Engineer: The target is cyclic pyranopterin monophosphate synthase from Alicyclobacillus acidocaldarius.

Target sequence: MAVAEAHIRMSRATRDAIVHHAVAKGDVMKVAEVAGIMAAKRTSDLIPLCHPVPLHHVSVRIEEHALQAEEAVFRVRAEVRTAHQTGVEMEALTAASVAALTVYDMCKKADRGMTISDVRLVFKDGGASGRYERNEHGGSGSG

Starting binder: MISAAAQERLDAAFDVLEAQFRNVYRMADEAEDSGDGNSERRKEFSERINQIADLLDKAFESVDV

Folding the sequences together gives this model.
């Protein structure tokens, strides 16, 4: 199992459009979550050293992480599981990254200044390198 | 433990839903570009995306232990 996250920072106006479902292409969060799930299964097509791994669980959730007067940050969380002994951290990282890119793509006409950041592994268990768990839980990720 | 047959059924369901998702997204993009997009069309696309997301979750649940 592996869990990864990404952040996407945007203007308050873009956040309001997302929350009020005013983006023309539809529900930004649902589209991005599905795109992330699909990306997890396509990771070996994108990352040259990754081999195809059968996945039996993929979930992607996007939640508001911070809201300020002029900006908002959404956090993408991707969880991936396999029955294989192979680590799936790259699948989780890819899912989180593509979900964030999909939010950007759907909102780019309104906010080309959106920034994707903090693409990082949160937790993994399995694979040759064993267990990893990130100890930092920041809402204020300048970084 | 997932069987090879169960994994094959999951992968087949995923491929169908992925094709449906790409088609719905393309149609929404085309409607926006042509100016045909309105609140009813946006609601229709959102409902279809939600249906696809729900079916993906169910497909994974059917093999998850």
């Amino acid at each position: 199992m592996a869990v990864a996250e990404a952040h996407i920072r945007m203007s308050r106006a873009t956040r309001d459009a997302i929350v009020h479902h005013a983006v023309a292409k539809g529900d930004v969060m649902k589209v991005a979550e599905v795109a992330g799930i699909m990306a997890a299964k396509r990771t070996s097509d994108l990352i040259p050293l990754c081999h195809p791994v059968p996945l039996h669980h993929v979930s992607v959730r996007i939640e508001e992480h911070a809201l300020q007067a002029e900006e908002a940050v959404f956090r993408v969380r991707a969880e991936v599981r396999t029955a294989h002994q192979t680590g799936v951290e790259m699948e989780a990282l890819t899912a989180a990254s593509v979900a964030a890119l999909t939010v950007y793509d759907m909102c780019k006409k309104a906010d080309r200044g959106m920034t994707i950041s903090d693409v990082r592994l949160v937790f993994k268990d399995g694979g040759a390198s064993g267990r990893y768990e990130r100890n930092e839980h920041g809402g204020s990720g300048s970084g | 433990m997932i069987s090879a047959a169960a994994q094959e059924r999951l992968d087949a369901a995923f491929d169908v839903l992925e094709a449906q998702f790409r088609n719905v997204y393309r149609m929404a993009d085309e409607a926006e570009d042509s100016g045909d997009g309105n609140s009813e069309r946006r609601k229709e696309f959102s409902e279809r995306i939600n249906q696809i997301a729900d079916l993906l979750d169910k497909a994974f649940e059917s093999v998850d232990v």

Analyst: Every structure and every effect on binding here is computed rather than measured.

Engineer: The first variant is F21Y/L56F/F60W. Binder F21 rests on target V31, V34, A35 and M38, L56 grazes V34, and F60 lies against I37, H56, H57 and V58. What happens?

Analyst: It is predicted to bind more weakly, so the starting design remains the current lead. No reliable pose emerges. All three side chains grow, so crowding is plausible, but no single swap can be blamed.

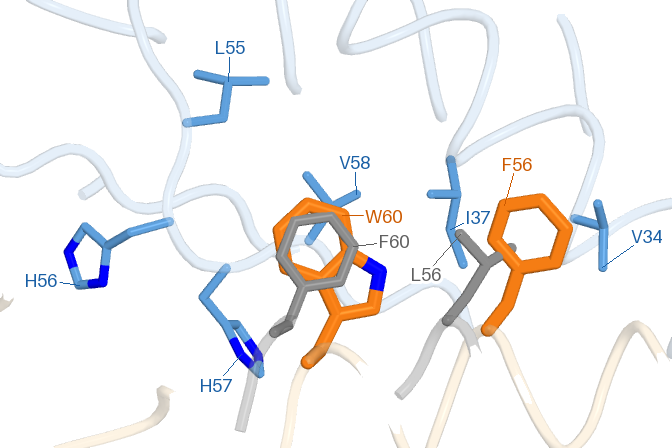
F60W and L56F near target V34, I37 and H56, with old side chains gray, new ones orange and target residues blue. Here and below, any dashes link polar atoms that lie close in one sampled model; the text goes by what most predictions agree on, which may be fewer bonds.

Engineer: What about I2P/I49T? Loop residue I2 brushes target H56 and A83, and I49 in helix 2 contacts target K30 and V31.

Analyst: This outperforms the start in silico and becomes the current lead. P2 settles against H56, T49 keeps both contacts, and binder M1 gains target A83. Proline may stiffen the loop in a useful shape, though its effect is not isolated.

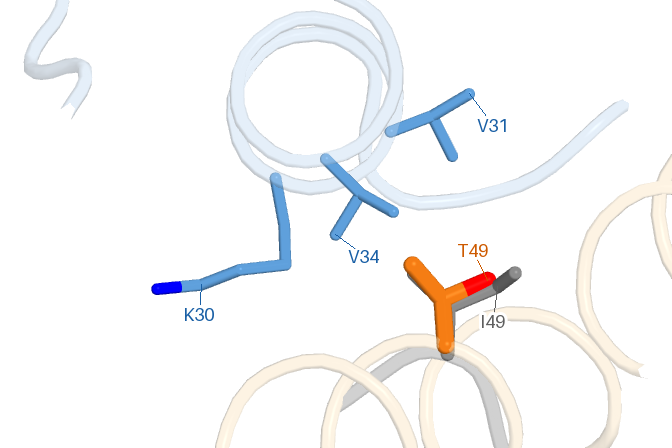
I49T beside target K30, V31 and V34.

Engineer: And F21L/N50Y? F21 in helix 1 covers the hydrophobic patch around target V34, while N50 only skims target K30.

Analyst: It is computed to be strongly unfavorable, with no dependable pose. Leucine may cover that patch less well than a phenyl ring, or tyrosine may fit poorly near K30.

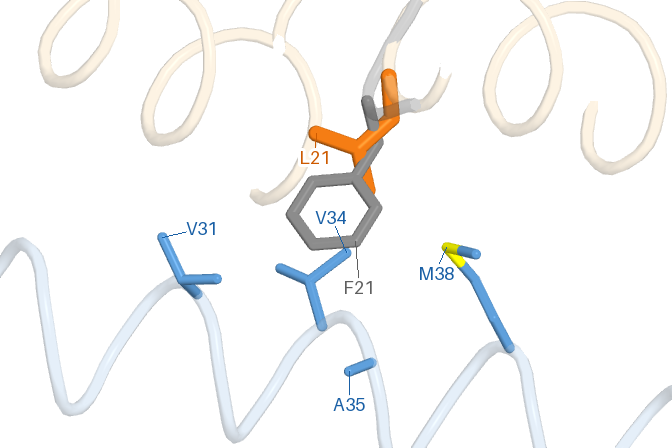
F21L with target V31, V34, A35 and M38.

Engineer: How does F14L/D57E fare? F14 in helix 1 leans on target I37, M38 and K41, and D57 just reaches target R61.

Analyst: Predicted binding is about the same, so the current lead stays. L14 keeps only K41, E57 has no lasting contact, and binder L56 gains target V34. That gain may offset the lost packing.

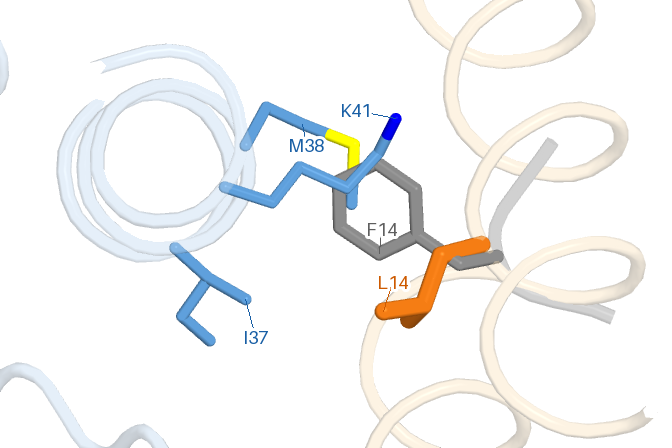
F14L with target I37, M38 and K41.

Engineer: Next is R22L/Y25T in helix 1. R22 sits near the like-charged target R42, while Y25 touches target V31 and M106 and hydrogen-bonds to D105.

Analyst: The pair is computed to be neutral and is not kept. L22 meets target M38, while T25 only grazes V31. Less repulsion and new packing may compensate for losing the tyrosine's contacts.

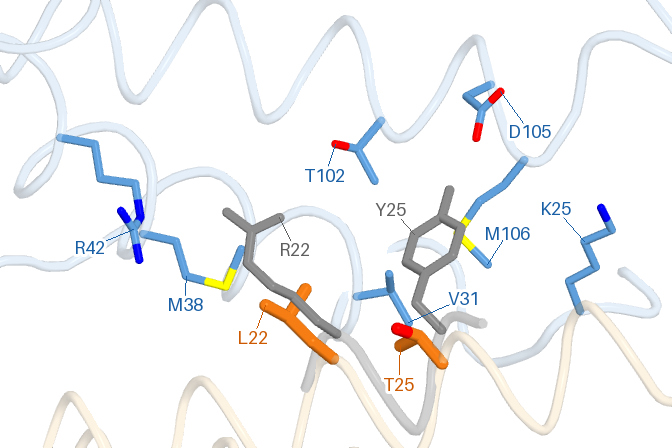
Y25T and R22L among target V31, M38, R42, D105 and M106.

Engineer: What of Q7E/S46D? Q7 in helix 1 rests on target P54 and hydrogen-bonds to the L55 backbone. S46 in helix 2 bonds to the backbone of target D27.

Analyst: It is predicted to bind more tightly, and both swaps carry forward. E7 lies against target P54 and H56 and hydrogen-bonds to H56 and H84. D46 keeps its bond and adds packing on D27. A carboxylate can accept hydrogen bonds from both histidines, which may help, though either swap could contribute.

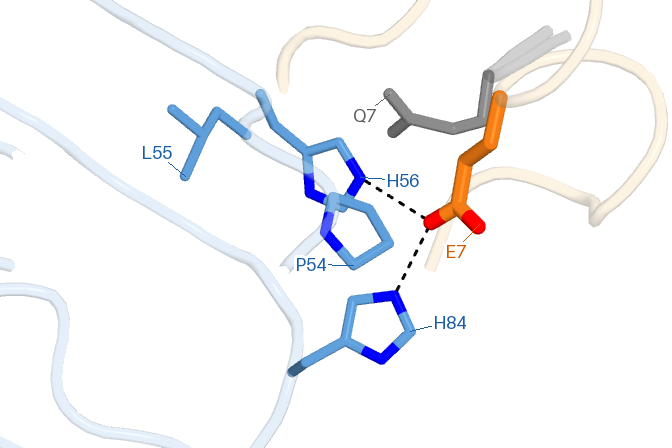
Q7E near target P54, L55, H56 and H84.

Engineer: Then E7V/Y25D? E7 holds those two histidines, and Y25 bonds to target D105.

Analyst: This underperforms badly in silico and cannot be placed with confidence. Valine's side chain cannot hydrogen-bond, and D25 would bring a negative charge toward D105. Since the variant with T25 is tolerated, repulsion may matter more there than losing the ring.

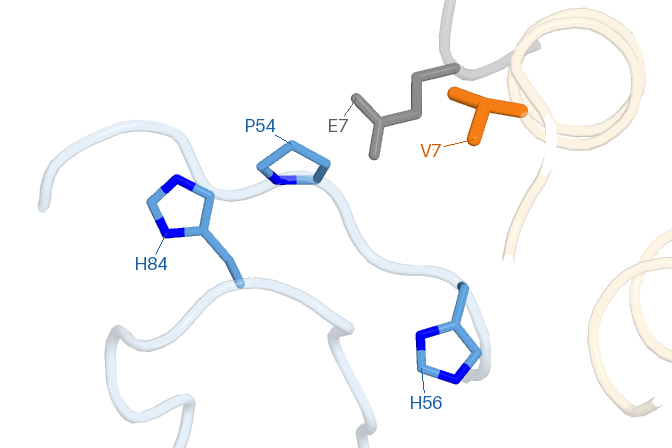
E7V beside target P54, H56 and H84.

Engineer: How about D29L/D33G? These helix 1 aspartates form salt bridges with target K25 and K109, respectively.

Analyst: The variant is predicted to bind more weakly. L29 still touches K25, but both bridges go, and G33 has no stable partner. Lost charge pairing or a helix loosened by glycine could be responsible.

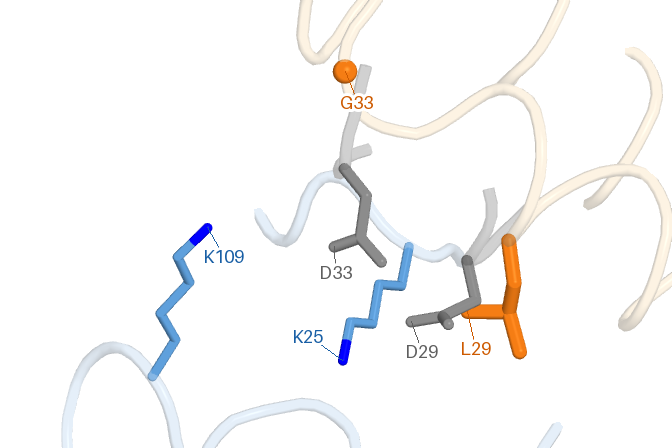
D29L and D33G with target K25 and K109.

Engineer: And E7H/E18K/I52L? E7 bonds to target H56 and H84, E18 contacts target M38 and pairs with target R42, and I52 brushes target V34.

Analyst: It is computed to be highly unfavorable, and the pose is uncertain. K18 would face a positive arginine, likely turning attraction into repulsion, and H7 may not reproduce the glutamate's bonds.

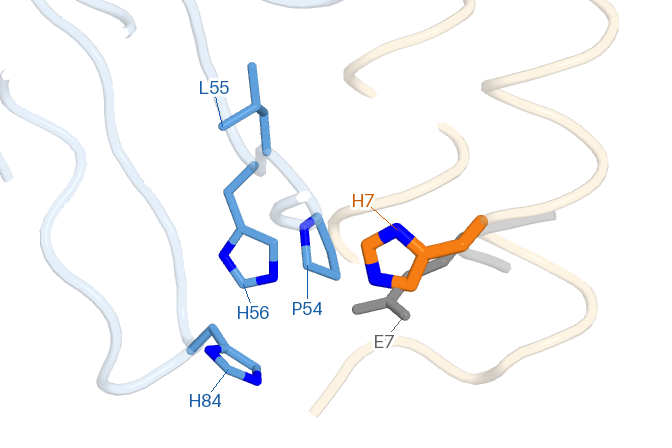
E7H near target P54, H56 and H84.

Engineer: What does M27E/D64N do? M27 in helix 1 has no lasting target contact, and loop residue D64 forms a salt bridge with target R81.

Analyst: It outperforms the current lead in silico and replaces it. E27 also lacks a steady partner, while N64 trades the bridge for a hydrogen bond to the backbone of target H56. The amide can donate a bond that aspartate cannot, which may anchor the tail, though an indirect effect of E27 is possible.

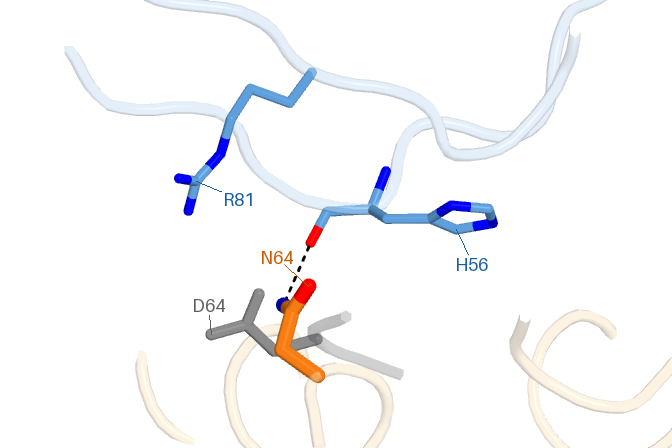
D64N with target H56 and R81.

Engineer: Next, E18D/F60A. E18 meets target M38 and R42, and F60 in helix 2 spans target I37 and the strand from H56 to V58.

Analyst: This is predicted to bind far more weakly. D18 keeps both partners, but A60 merely grazes H56, and binder F14 loses I37. Removing the ring is the likelier cause, since a methyl group cannot cover the same surface.

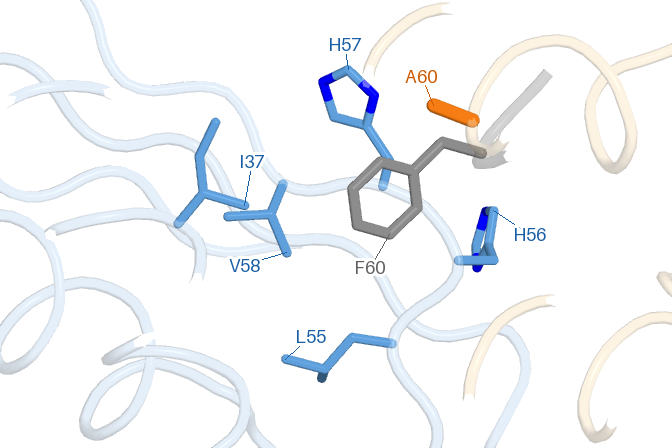
F60A against target I37, H56, H57 and V58.

Engineer: What about P2V/E32D/D46N? P2 touches target H56, E32 touches target A24 and K25, and D46 lies on target G26 and D27, bonding to the latter's backbone.

Analyst: It underperforms in silico. All three positions keep their contacts, and D32 even adds a salt bridge to target K109. Binder M1 loses target A83 and H84, perhaps because the loop is freer without proline, but the contacts explain little else.

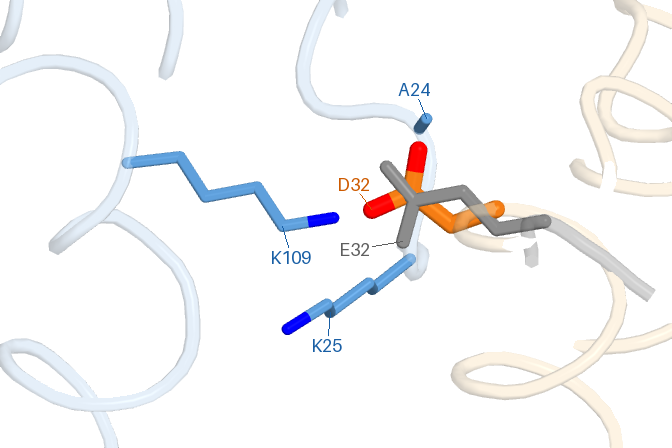
E32D near target A24, K25 and K109.

Engineer: And P2Q/D29S, where P2 rests on target H56 and D29 pairs with target K25?

Analyst: That is computed to be unfavorable. Q2 only skims target A83, S29 hardly reaches K25, and binder E7 loses its bond to H56. M1 again leaves A83 and H84, consistent with proline organizing this end of the binder.

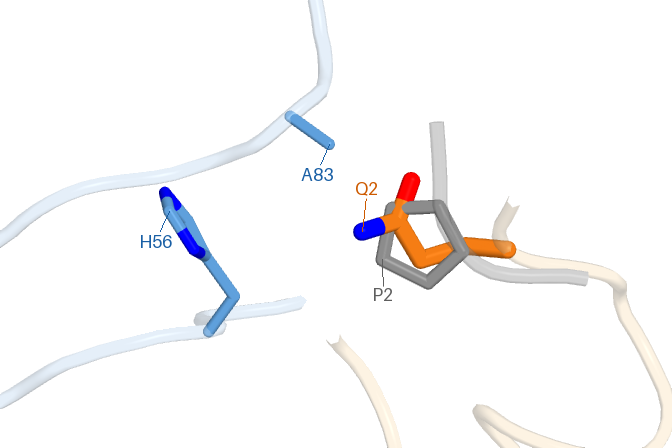
P2Q beside target H56 and A83.

Engineer: How does T49L/F60V do? In helix 2, T49 contacts target K30 and V31, and F60 covers target I37 and the neighboring strand.

Analyst: It is predicted to bind much more weakly, with no trustworthy pose. Valine is probably too short to replace the ring, although L49 may contribute.

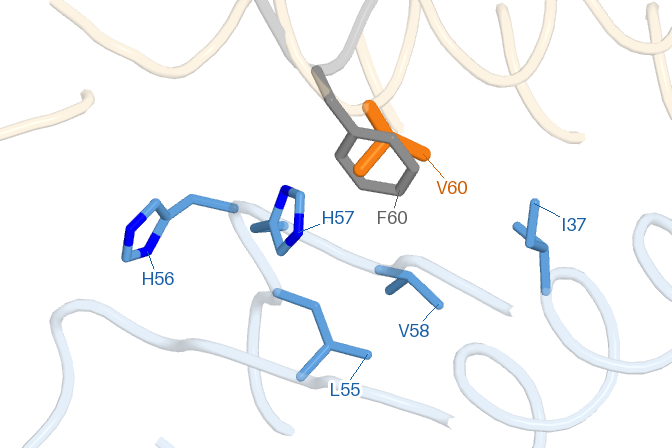
F60V with target I37, H56, H57 and V58.

Engineer: Then L10I/F14W/F60D? L10 brushes target L55, F14 lies on target I37 and K41, and F60 shares I37 while covering the strand.

Analyst: It underperforms by a wide margin in silico, and its placement is unresolved. Aspartate would put a charge against a largely nonpolar patch, and tryptophan may crowd position 14.

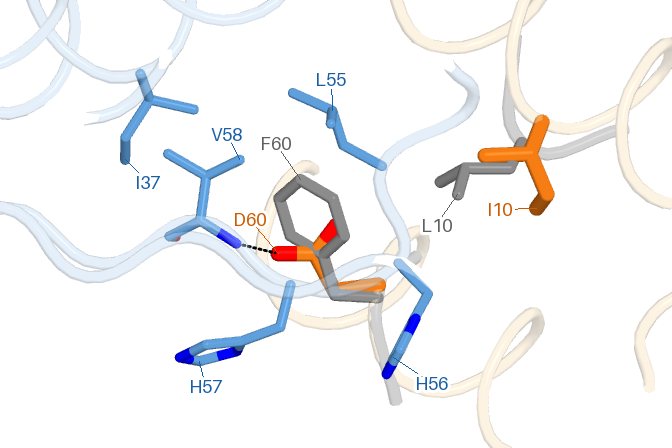
F60D and L10I near target I37, L55, H56 and V58.

Engineer: What about F14E/F60W, changing both phenylalanines that meet target I37?

Analyst: The pair is computed to be strongly unfavorable, again without a reliable pose. Glutamate may suit I37 poorly despite nearby target K41. Both variants containing W60 fall behind, hinting that a larger ring does not fit, though neither isolates it.

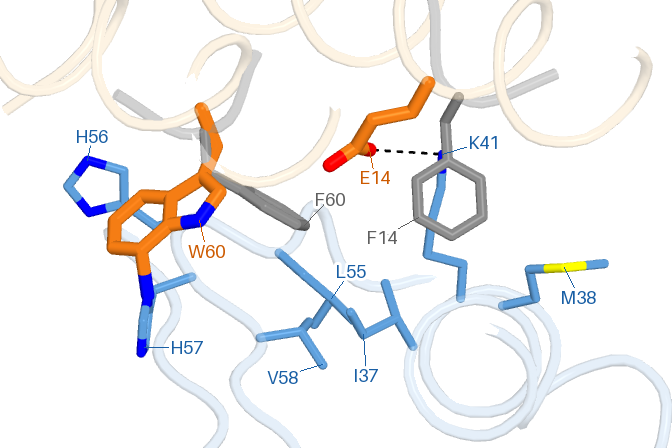
F60W and F14E among target I37, M38, K41 and H56.

Engineer: And Q20R/D29T/R42V? Q20 has no steady partner, and D29 bridges to target K25. The binder's R42 touches target H21 and G26 and bonds to the backbones of H21 and V23.

Analyst: It is predicted to bind more tightly and becomes the current lead. R20 makes no lasting contact, T29 rests against K25, and V42 only grazes target V23, A24 and G26. These contacts do not explain the gain, but they suggest that the bridge at position 29 and the arginine's backbone bonds are dispensable.

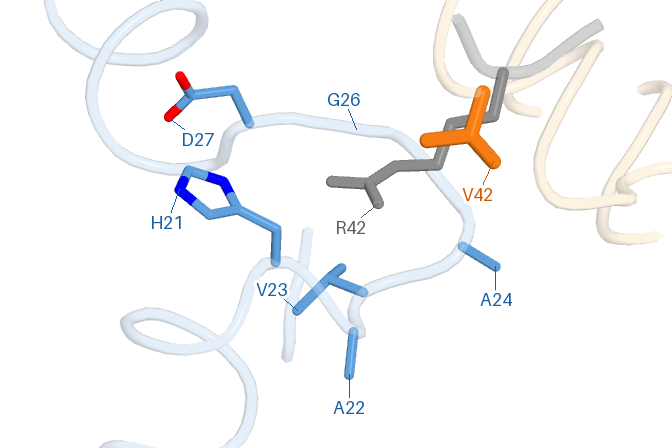
Binder R42V near target H21, V23, A24 and G26.

Engineer: Which design is best overall?

Analyst: That one, which carries I2P/Q7E/Q20R/M27E/D29T/R42V/S46D/I49T/D64N. It is predicted to bind far more tightly than the start, with a confidently modelled interface.

Final sequence: MPSAAAEERLDAAFDVLEARFRNVYREATEAEDSGDGNSERVKEFDERTNQIADLLDKAFESVNV

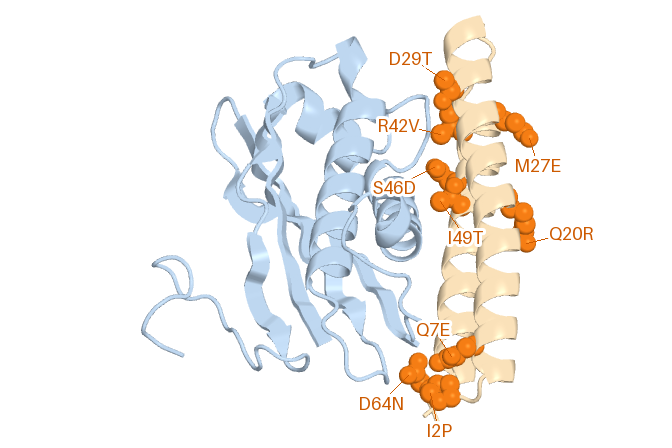
The whole final complex, with the target pale blue, the binder pale orange and side chains that differ from the start as orange spheres.

Engineer: What does this target want from a binder?

Analyst: The predictions favor a hydrophobic center, with binder F21 on target V31, V34 and A35, and binder F60 across target I37 and the H56 to V58 strand. Every variant changing either ring falls behind, always alongside other swaps. F14 and Y25 extend this surface but seem more forgiving, since variants with L14 or T25 hold level.

Around that center, they favor acidic binder residues facing the target's basic ones: D11 with K41, D15 and E18 with R42, E32 with K25, and D33 with K109. Near target H56 and H84, they prefer a rigid P2, a hydrogen-bonding E7 and an amide at N64. Compact polar T29, D46 and T49 suit the target stretch from K25 to V31.

The predictions argue against shrinking, enlarging or charging position 60, and against giving up P2. They also disfavor variants with an acid at binder position 14 or 25, or a lysine at 18 facing target R42.